Side chains at the interface of a dehydratase minibinder

The binder covers a surface of a bacterial putative pterin-4-alpha-carbinolamine dehydratase where a helical stretch, bearing hydrophobic and acidic side chains, lies beside a strand and neighboring loops.

Target sequence: MSEHALSQPAIHLALKHLPSWQYQNNFIVNSYRFKNFVQAFEFMGRVADYAEQQNHHPDWSNCYNKVDISLTTHELGGVSERDFKLATLIEDLYQQYYLTK

Starting binder, 76 residues in four helices: SSFEEEVLRAAIRLARASRDPDLREMAKYLLAYLRGGVILPGAFELLKRMSREAKEELVRIFDEAEREARRRLASR

Predicted structure:
Amino acid sequence: MSEHALSQPAIHLALKHLPSWQYQNNFIVNSYRFKNFVQAFEFMGRVADYAEQQNHHPDWSNCYNKVDISLTTHELGGVSERDFKLATLIEDLYQQYYLTK
Amino acid sequence: SSFEEEVLRAAIRLARASRDPDLREMAKYLLAYLRGGVILPGAFELLKRMSREAKEELVRIFDEAEREARRRLASR
Repeated sequence: MSEHALSQPAIHLALKHLPSWQYQNNFIVNSYRFKNFVQAFEFMGRVADYAEQQNHHPDWSNCYNKVDISLTTHELGGVSERDFKLATLIEDLYQQYYLTK
Repeated sequence: SSFEEEVLRAAIRLARASRDPDLREMAKYLLAYLRGGVILPGAFELLKRMSREAKEELVRIFDEAEREARRRLASR
């Protein structure tokens, strides 16, 4: 099991699979935009379900149709594999149900 | 931003005026978010149980709130 913060090279390697995500200030971050507030709020509820299942919760905010997500593993002092697992679930959710054409 | 705050204020007002009790309840969660910046877990549960018709009305409410916010900011 990975119980350590990842090195910056390991983070950049992992981000190749999440091209819309960036590493900033000891977090991996992304912003998602939606057609309207209802879609943004439904998305947040589904992410909260994943966070509950993974026992790992994002730092996030919502402003109308935008959801800003920041992930880190506070108890490890940095980004870990748990953050990438949740980020992948979040990205897959967005791509499957919410991607605008 | 002041646009997003104006949208939320208008949406709260419109949802409070709805005949649908779920929309009136959603207005309470939107107000809590505007005032404190916190999304209460009950808001997610309410959205999950709202009918399709209620969700569609909520979308229309936000569309009108956006138009109202644009008009208000343009008149300044």

Every structure here, and every gain, loss or tie, comes from calculation rather than measurement. Each step is built on and compared with the reference, the best design up to that point.

1. What happens with Y33T, in the binder's second helix? The substitution is predicted to be neutral. Threonine still rests against target Asn62 but lacks the tyrosine's hydrogen bond to that residue's backbone. Elsewhere one salt bridge goes, while another forms along with some new packing, so the changes may cancel. Tyr33 stays.

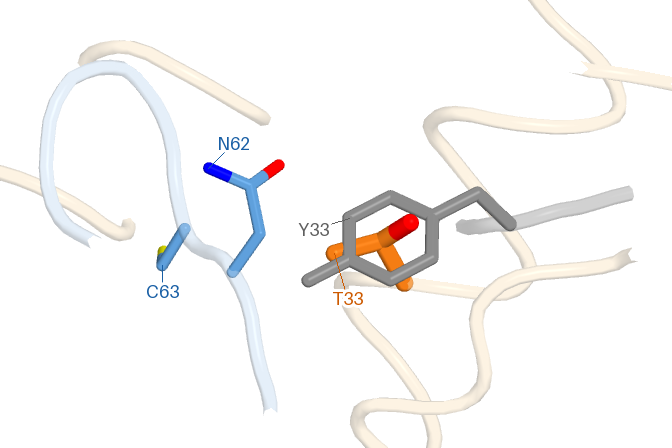
Y33T beside target Asn62 and Cys63, with the old side chain gray, the new one orange and target residues blue. Throughout, dashed lines are the polar contacts of just the one model drawn; the discussion ignores those that don't recur across predictions.

2. How does L58F fare, in the fourth helix? It is strongly favored by the calculation and becomes the reference. Leucine meets only target Val38, whereas phenylalanine also reaches Phe41. The larger ring probably covers this hydrophobic patch more fully, outweighing a lost salt bridge between binder Lys55 and target Glu42.

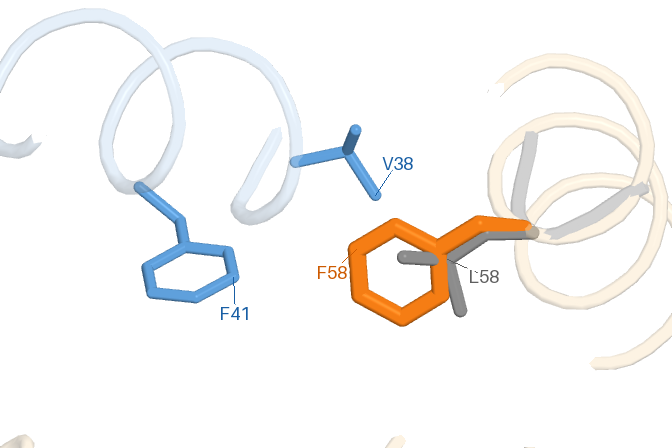
L58F with target Val38 and Phe41, the old binder laid onto the new pose.

3. What about A43T, in the third helix? It is predicted to be highly deleterious. Alanine sits against target Phe41, but with threonine the binder has no reliable placement. A polar, beta-branched side chain may suit this spot poorly, though there are no new contacts to check that against.

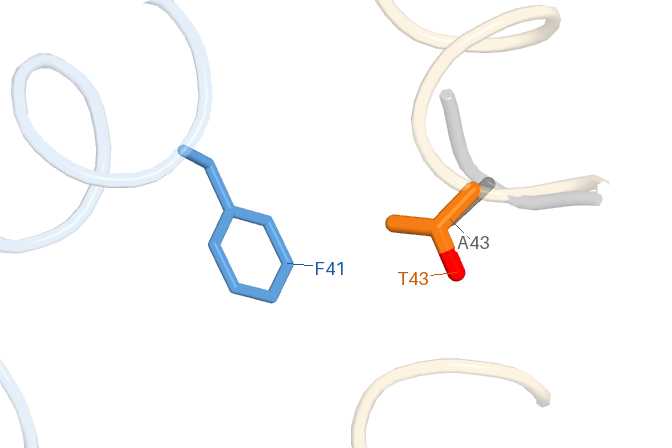
A43T beside target Phe41.

4. What if Y33F, F44V and F62L come together? The trio is expected to reduce affinity sharply, and no trustworthy complex emerges. In the reference, binder Tyr33 hydrogen-bonds to target Asn62 and the Tyr64 backbone, binder Phe44 covers target Phe41, Met44 and Gly45, and binder Phe62 covers target Phe37 and Val38. A hydroxyl and two rings vanish at once, so the blame cannot be divided.

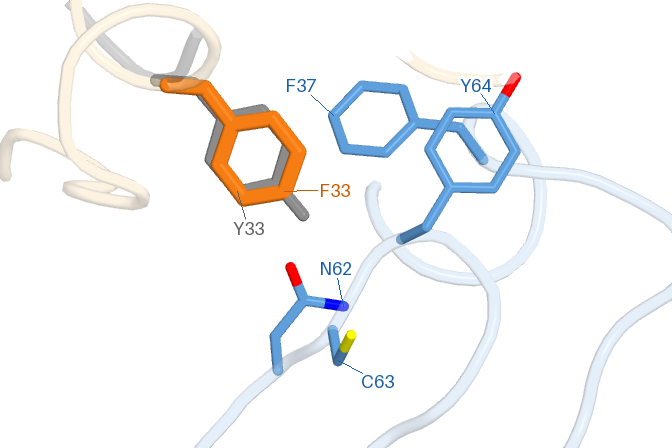
Y33F with target Phe37, Asn62, Cys63 and Tyr64, the variant laid onto the earlier pose.

5. Where does F44P, in the third helix, lead? The calculation strongly disfavors it. Proline touches target Gly45 and Asp49 but gives up Phe41 and Met44, and the binder shifts, drawing its Met26 off target Phe41. Losing the ring probably matters, and proline may also distort the helix.

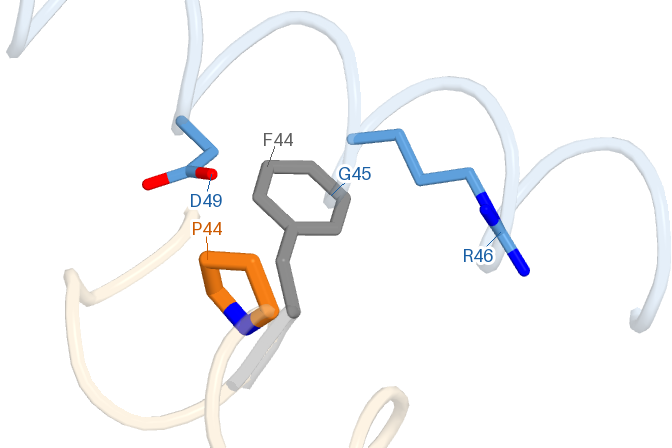
F44P with target Gly45, Arg46 and Asp49, the old binder laid onto the new pose.

6. What does V7S do in the first helix? It is predicted to be beneficial and is carried forward. Valine only grazes target Tyr64, while serine settles against it, and binder Phe62 now reaches that ring too. The smaller side chain may let the tyrosine nestle closer.

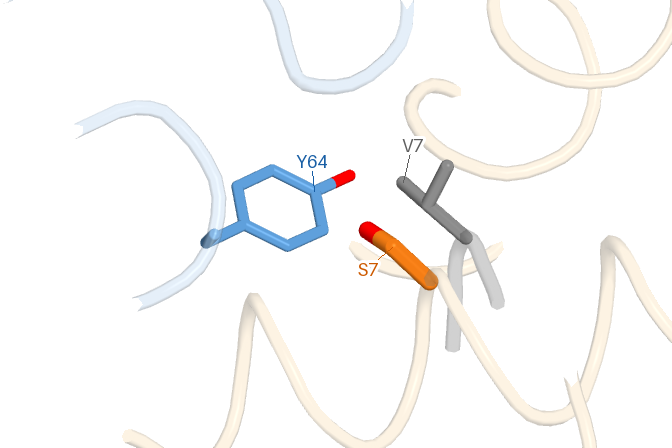
V7S beside target Tyr64.

7. How does F44I compare with this reference? It is expected to reduce affinity greatly. Isoleucine merely brushes target Phe41 and Gly45 and misses Met44, all of which phenylalanine covers. Hydrophobicity alone seems insufficient here without the reach and flat face of the ring.

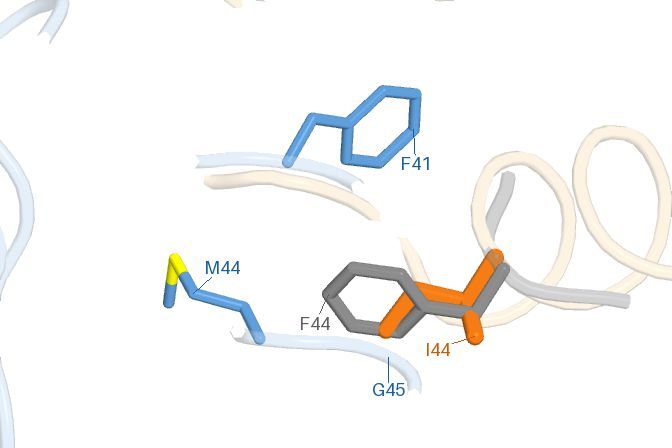
F44I with target Phe41, Met44 and Gly45.

8. And A43W? It is heavily disfavored by the calculation. Where alanine lies against target Phe41, tryptophan leaves no credible bound arrangement to inspect. The indole may be hard to accommodate, but size alone cannot explain this position, since the much smaller threonine also fares badly.

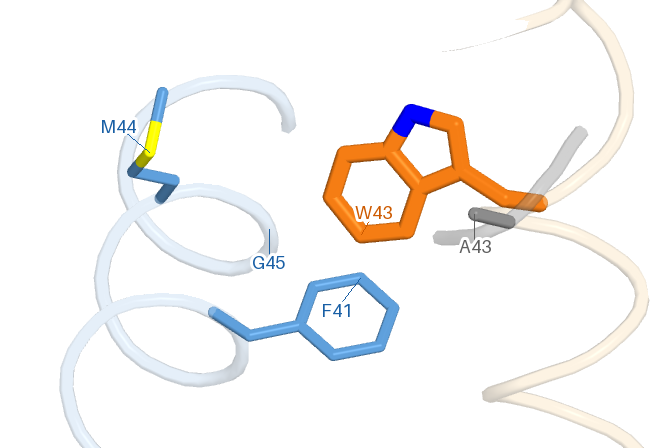
A43W with target Phe41, Met44 and Gly45, the variant laid onto the earlier pose.

9. What follows from F58Y, which adds a hydroxyl? It is predicted to be severely deleterious. Both rings meet target Val38 and Phe41, so the contacts do not explain the drop. One possibility is the cost of burying a polar group without a hydrogen-bond partner.

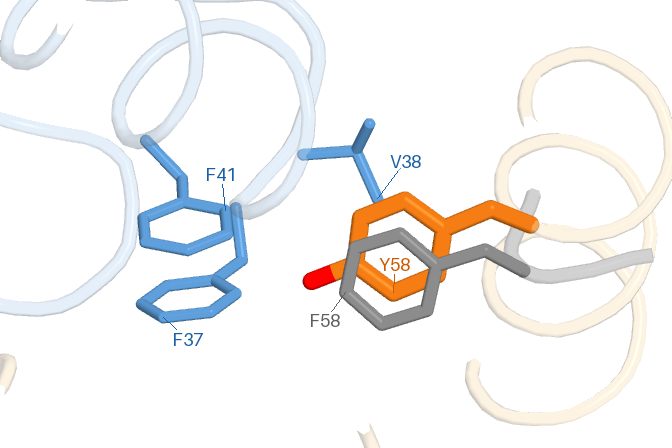
F58Y with target Phe37, Val38 and Phe41.

10. What if F58Y is joined by F62Y and E66D, all in the fourth helix? The set is strongly disfavored by the calculation, which cannot place it with confidence. Two rings that cover hydrophobic target residues gain hydroxyls, and the glutamate that hydrogen-bonds to target Tyr64 is shortened. Because F58Y does so poorly alone, we learn little about its companions.

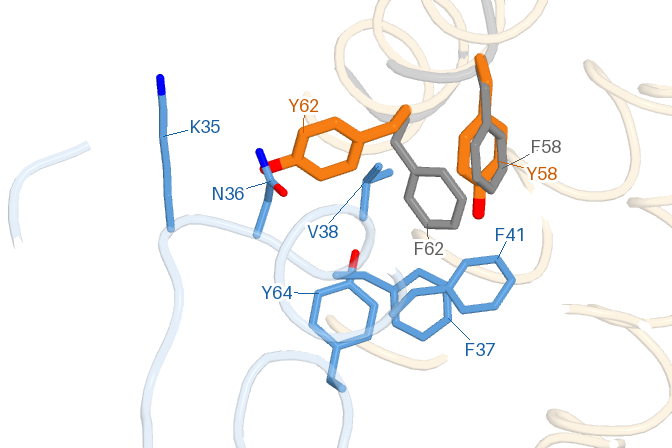
F62Y and F58Y near target Phe37, Val38, Phe41 and Tyr64, the variant laid onto the earlier pose.

11. How do E4Q, M26F and L47Y fare, one in each of the first three helices? Together they are expected to enhance affinity, and all enter the reference. Binder Gln4 stays against target Tyr64, and binder Phe26 brings a ring to target Phe41 in place of methionine. Binder Tyr47 keeps leucine's contacts with target Phe41 and Glu42 and adds a hydrogen bond to the latter. Aromatic packing and that bond plausibly help, but no substitution can be credited alone.

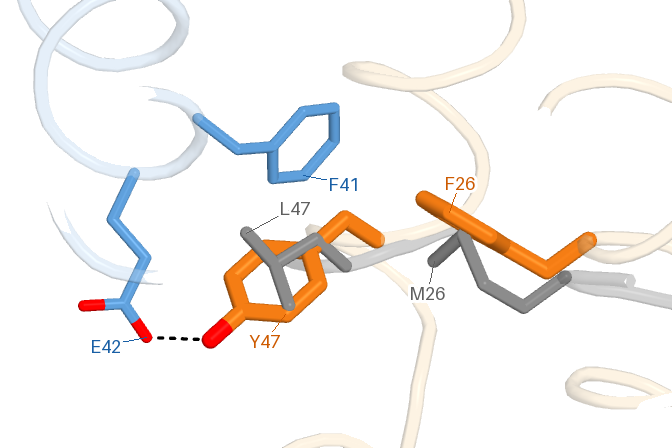
L47Y and M26F with target Phe41 and Glu42.

12. What is the effect of F62V? It is predicted to be very deleterious. Valine keeps target Val38 but loses Phe37. Binder Phe58 also leaves target Phe41, and binder Ser7 and Glu66 part from target Tyr64, suggesting that the ring supports packing beyond its own contacts.

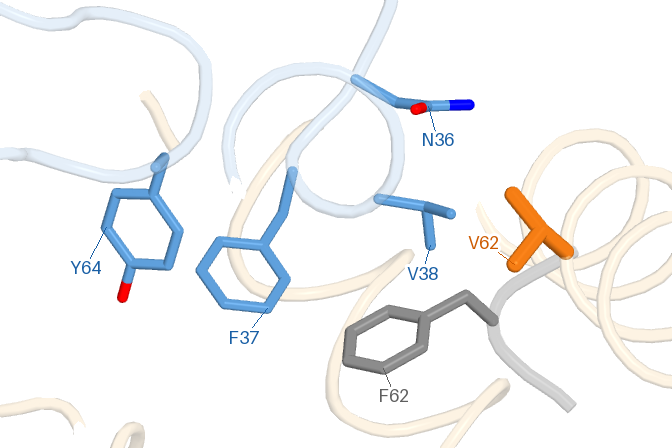
F62V with target Asn36, Phe37, Val38 and Tyr64.

13. What should we expect of Y33W? The calculation disfavors it by a wide margin. Tryptophan lies against target Phe37, Asn62 and Tyr64 but lacks tyrosine's hydrogen bonds. Since threonine is tolerated in the starting design, lost bonds may be only part of the story. Bulk may also unsettle the interface, as binder Leu8 leaves target Tyr64 and binder Phe58 leaves target Phe41.

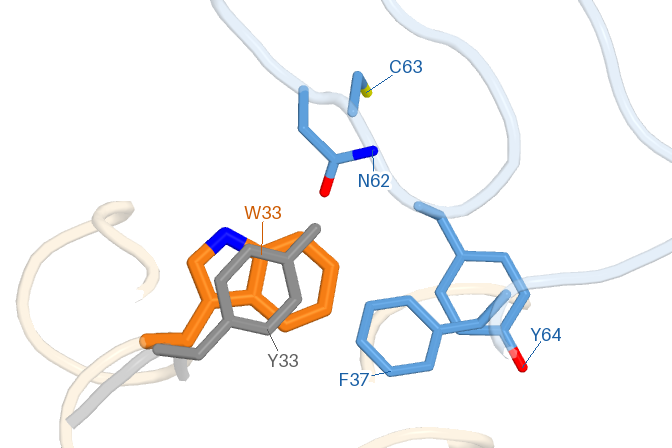
Y33W with target Phe37, Asn62, Cys63 and Tyr64.

14. What comes of combining Q4W, the loop substitution I39W, and A43F? The combination is expected to reduce affinity. Binder Trp4 spreads from target Tyr64 onto Phe37 and Cys63, while binder Ser7 and Leu8 lose that tyrosine. Binder Trp39 trades target Phe41 for a hydrogen bond to Asn62, and binder Phe43 retains alanine's contact with target Phe41. The new rings may displace useful packing, though their separate effects are unknown.

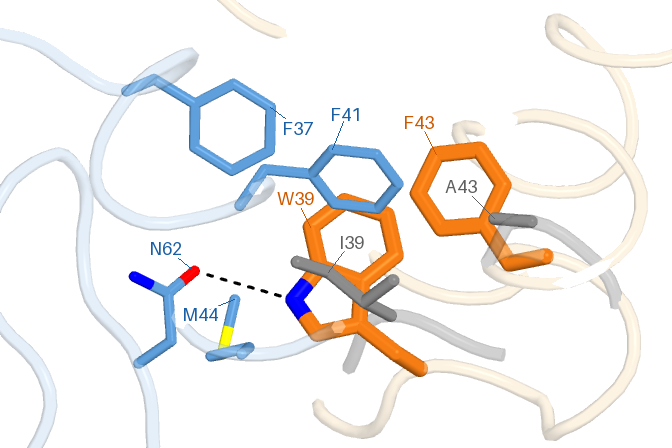
I39W and A43F with target Phe37, Phe41, Met44 and Asn62.

15. How does the same loop respond to I39E? The substitution is predicted to be strongly deleterious. Isoleucine lies across target Phe37, Phe41 and Met44, whereas glutamate makes no lasting contact with the target. A carboxylate presumably prefers water to this nonpolar patch.

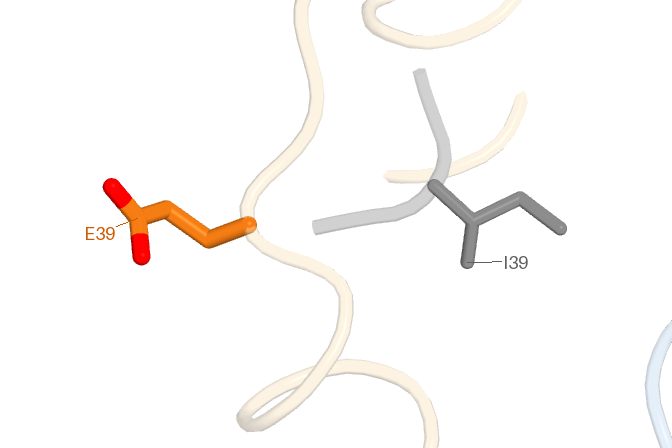
I39E, with the old binder laid onto the new pose and no target residue near enough to draw.

16. What does Q4R bring to the first helix? It is predicted to be neutral, and the reference stands. Arginine leans on target Tyr64 as glutamine does. Elsewhere, added packing on that tyrosine may offset contacts lost at target Phe37, Met44 and Asn62.

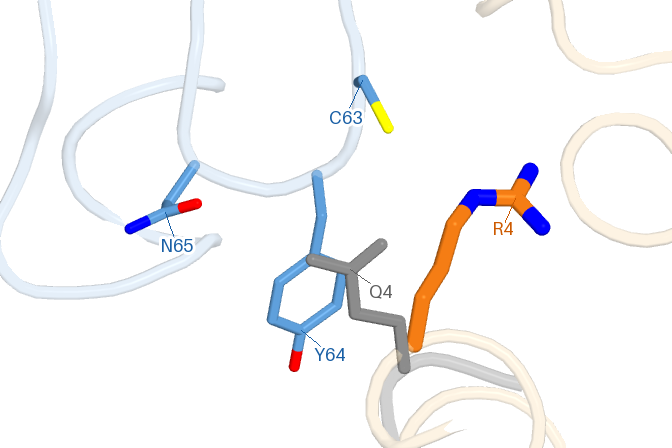
Q4R with target Cys63, Tyr64 and Asn65.

The best design is that of step 11, carrying E4Q, V7S, M26F, L47Y and L58F. The calculation strongly favors it over the start and models its interface with confidence.

Final sequence: SSFQEESLRAAIRLARASRDPDLREFAKYLLAYLRGGVILPGAFELYKRMSREAKEEFVRIFDEAEREARRRLASR

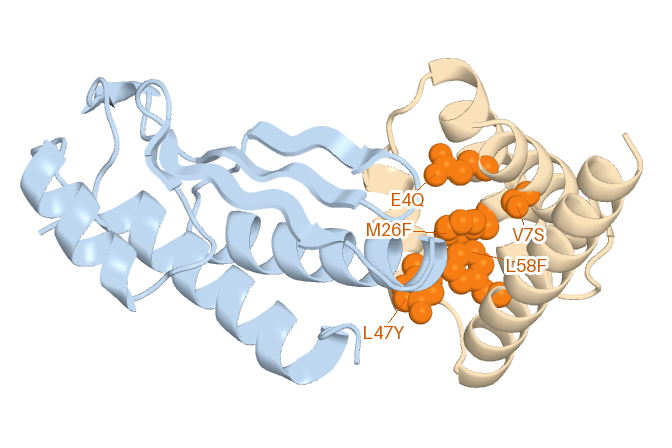
The final complex, with the target pale blue, the binder pale orange and side chains that differ from the start as orange spheres.

What, then, does this target want? The predictions favor a close nonpolar cover over its Phe37, Val38, Phe41 and Met44. On the binder, that means phenylalanine at 44, 58 and 62, isoleucine at 39 and alanine at 43. Around that core they favor a small serine at 7 against target Tyr64 and, as a set, binder Gln4, Phe26 and Tyr47, although position 4 also accepts arginine. Binder Tyr33, Tyr47 and Glu66 supply modelled hydrogen bonds, and binder Lys48 pairs with target Asp49, though none of these links is shown to be essential.

The predictions argue against shrinking the binder's rings at 44 or 62, adding a hydroxyl at 58, placing glutamate at 39, or using tryptophan at 33 and threonine or tryptophan at 43. Extra bulk appears to pay where it extends hydrophobic contact without displacing the neighbors.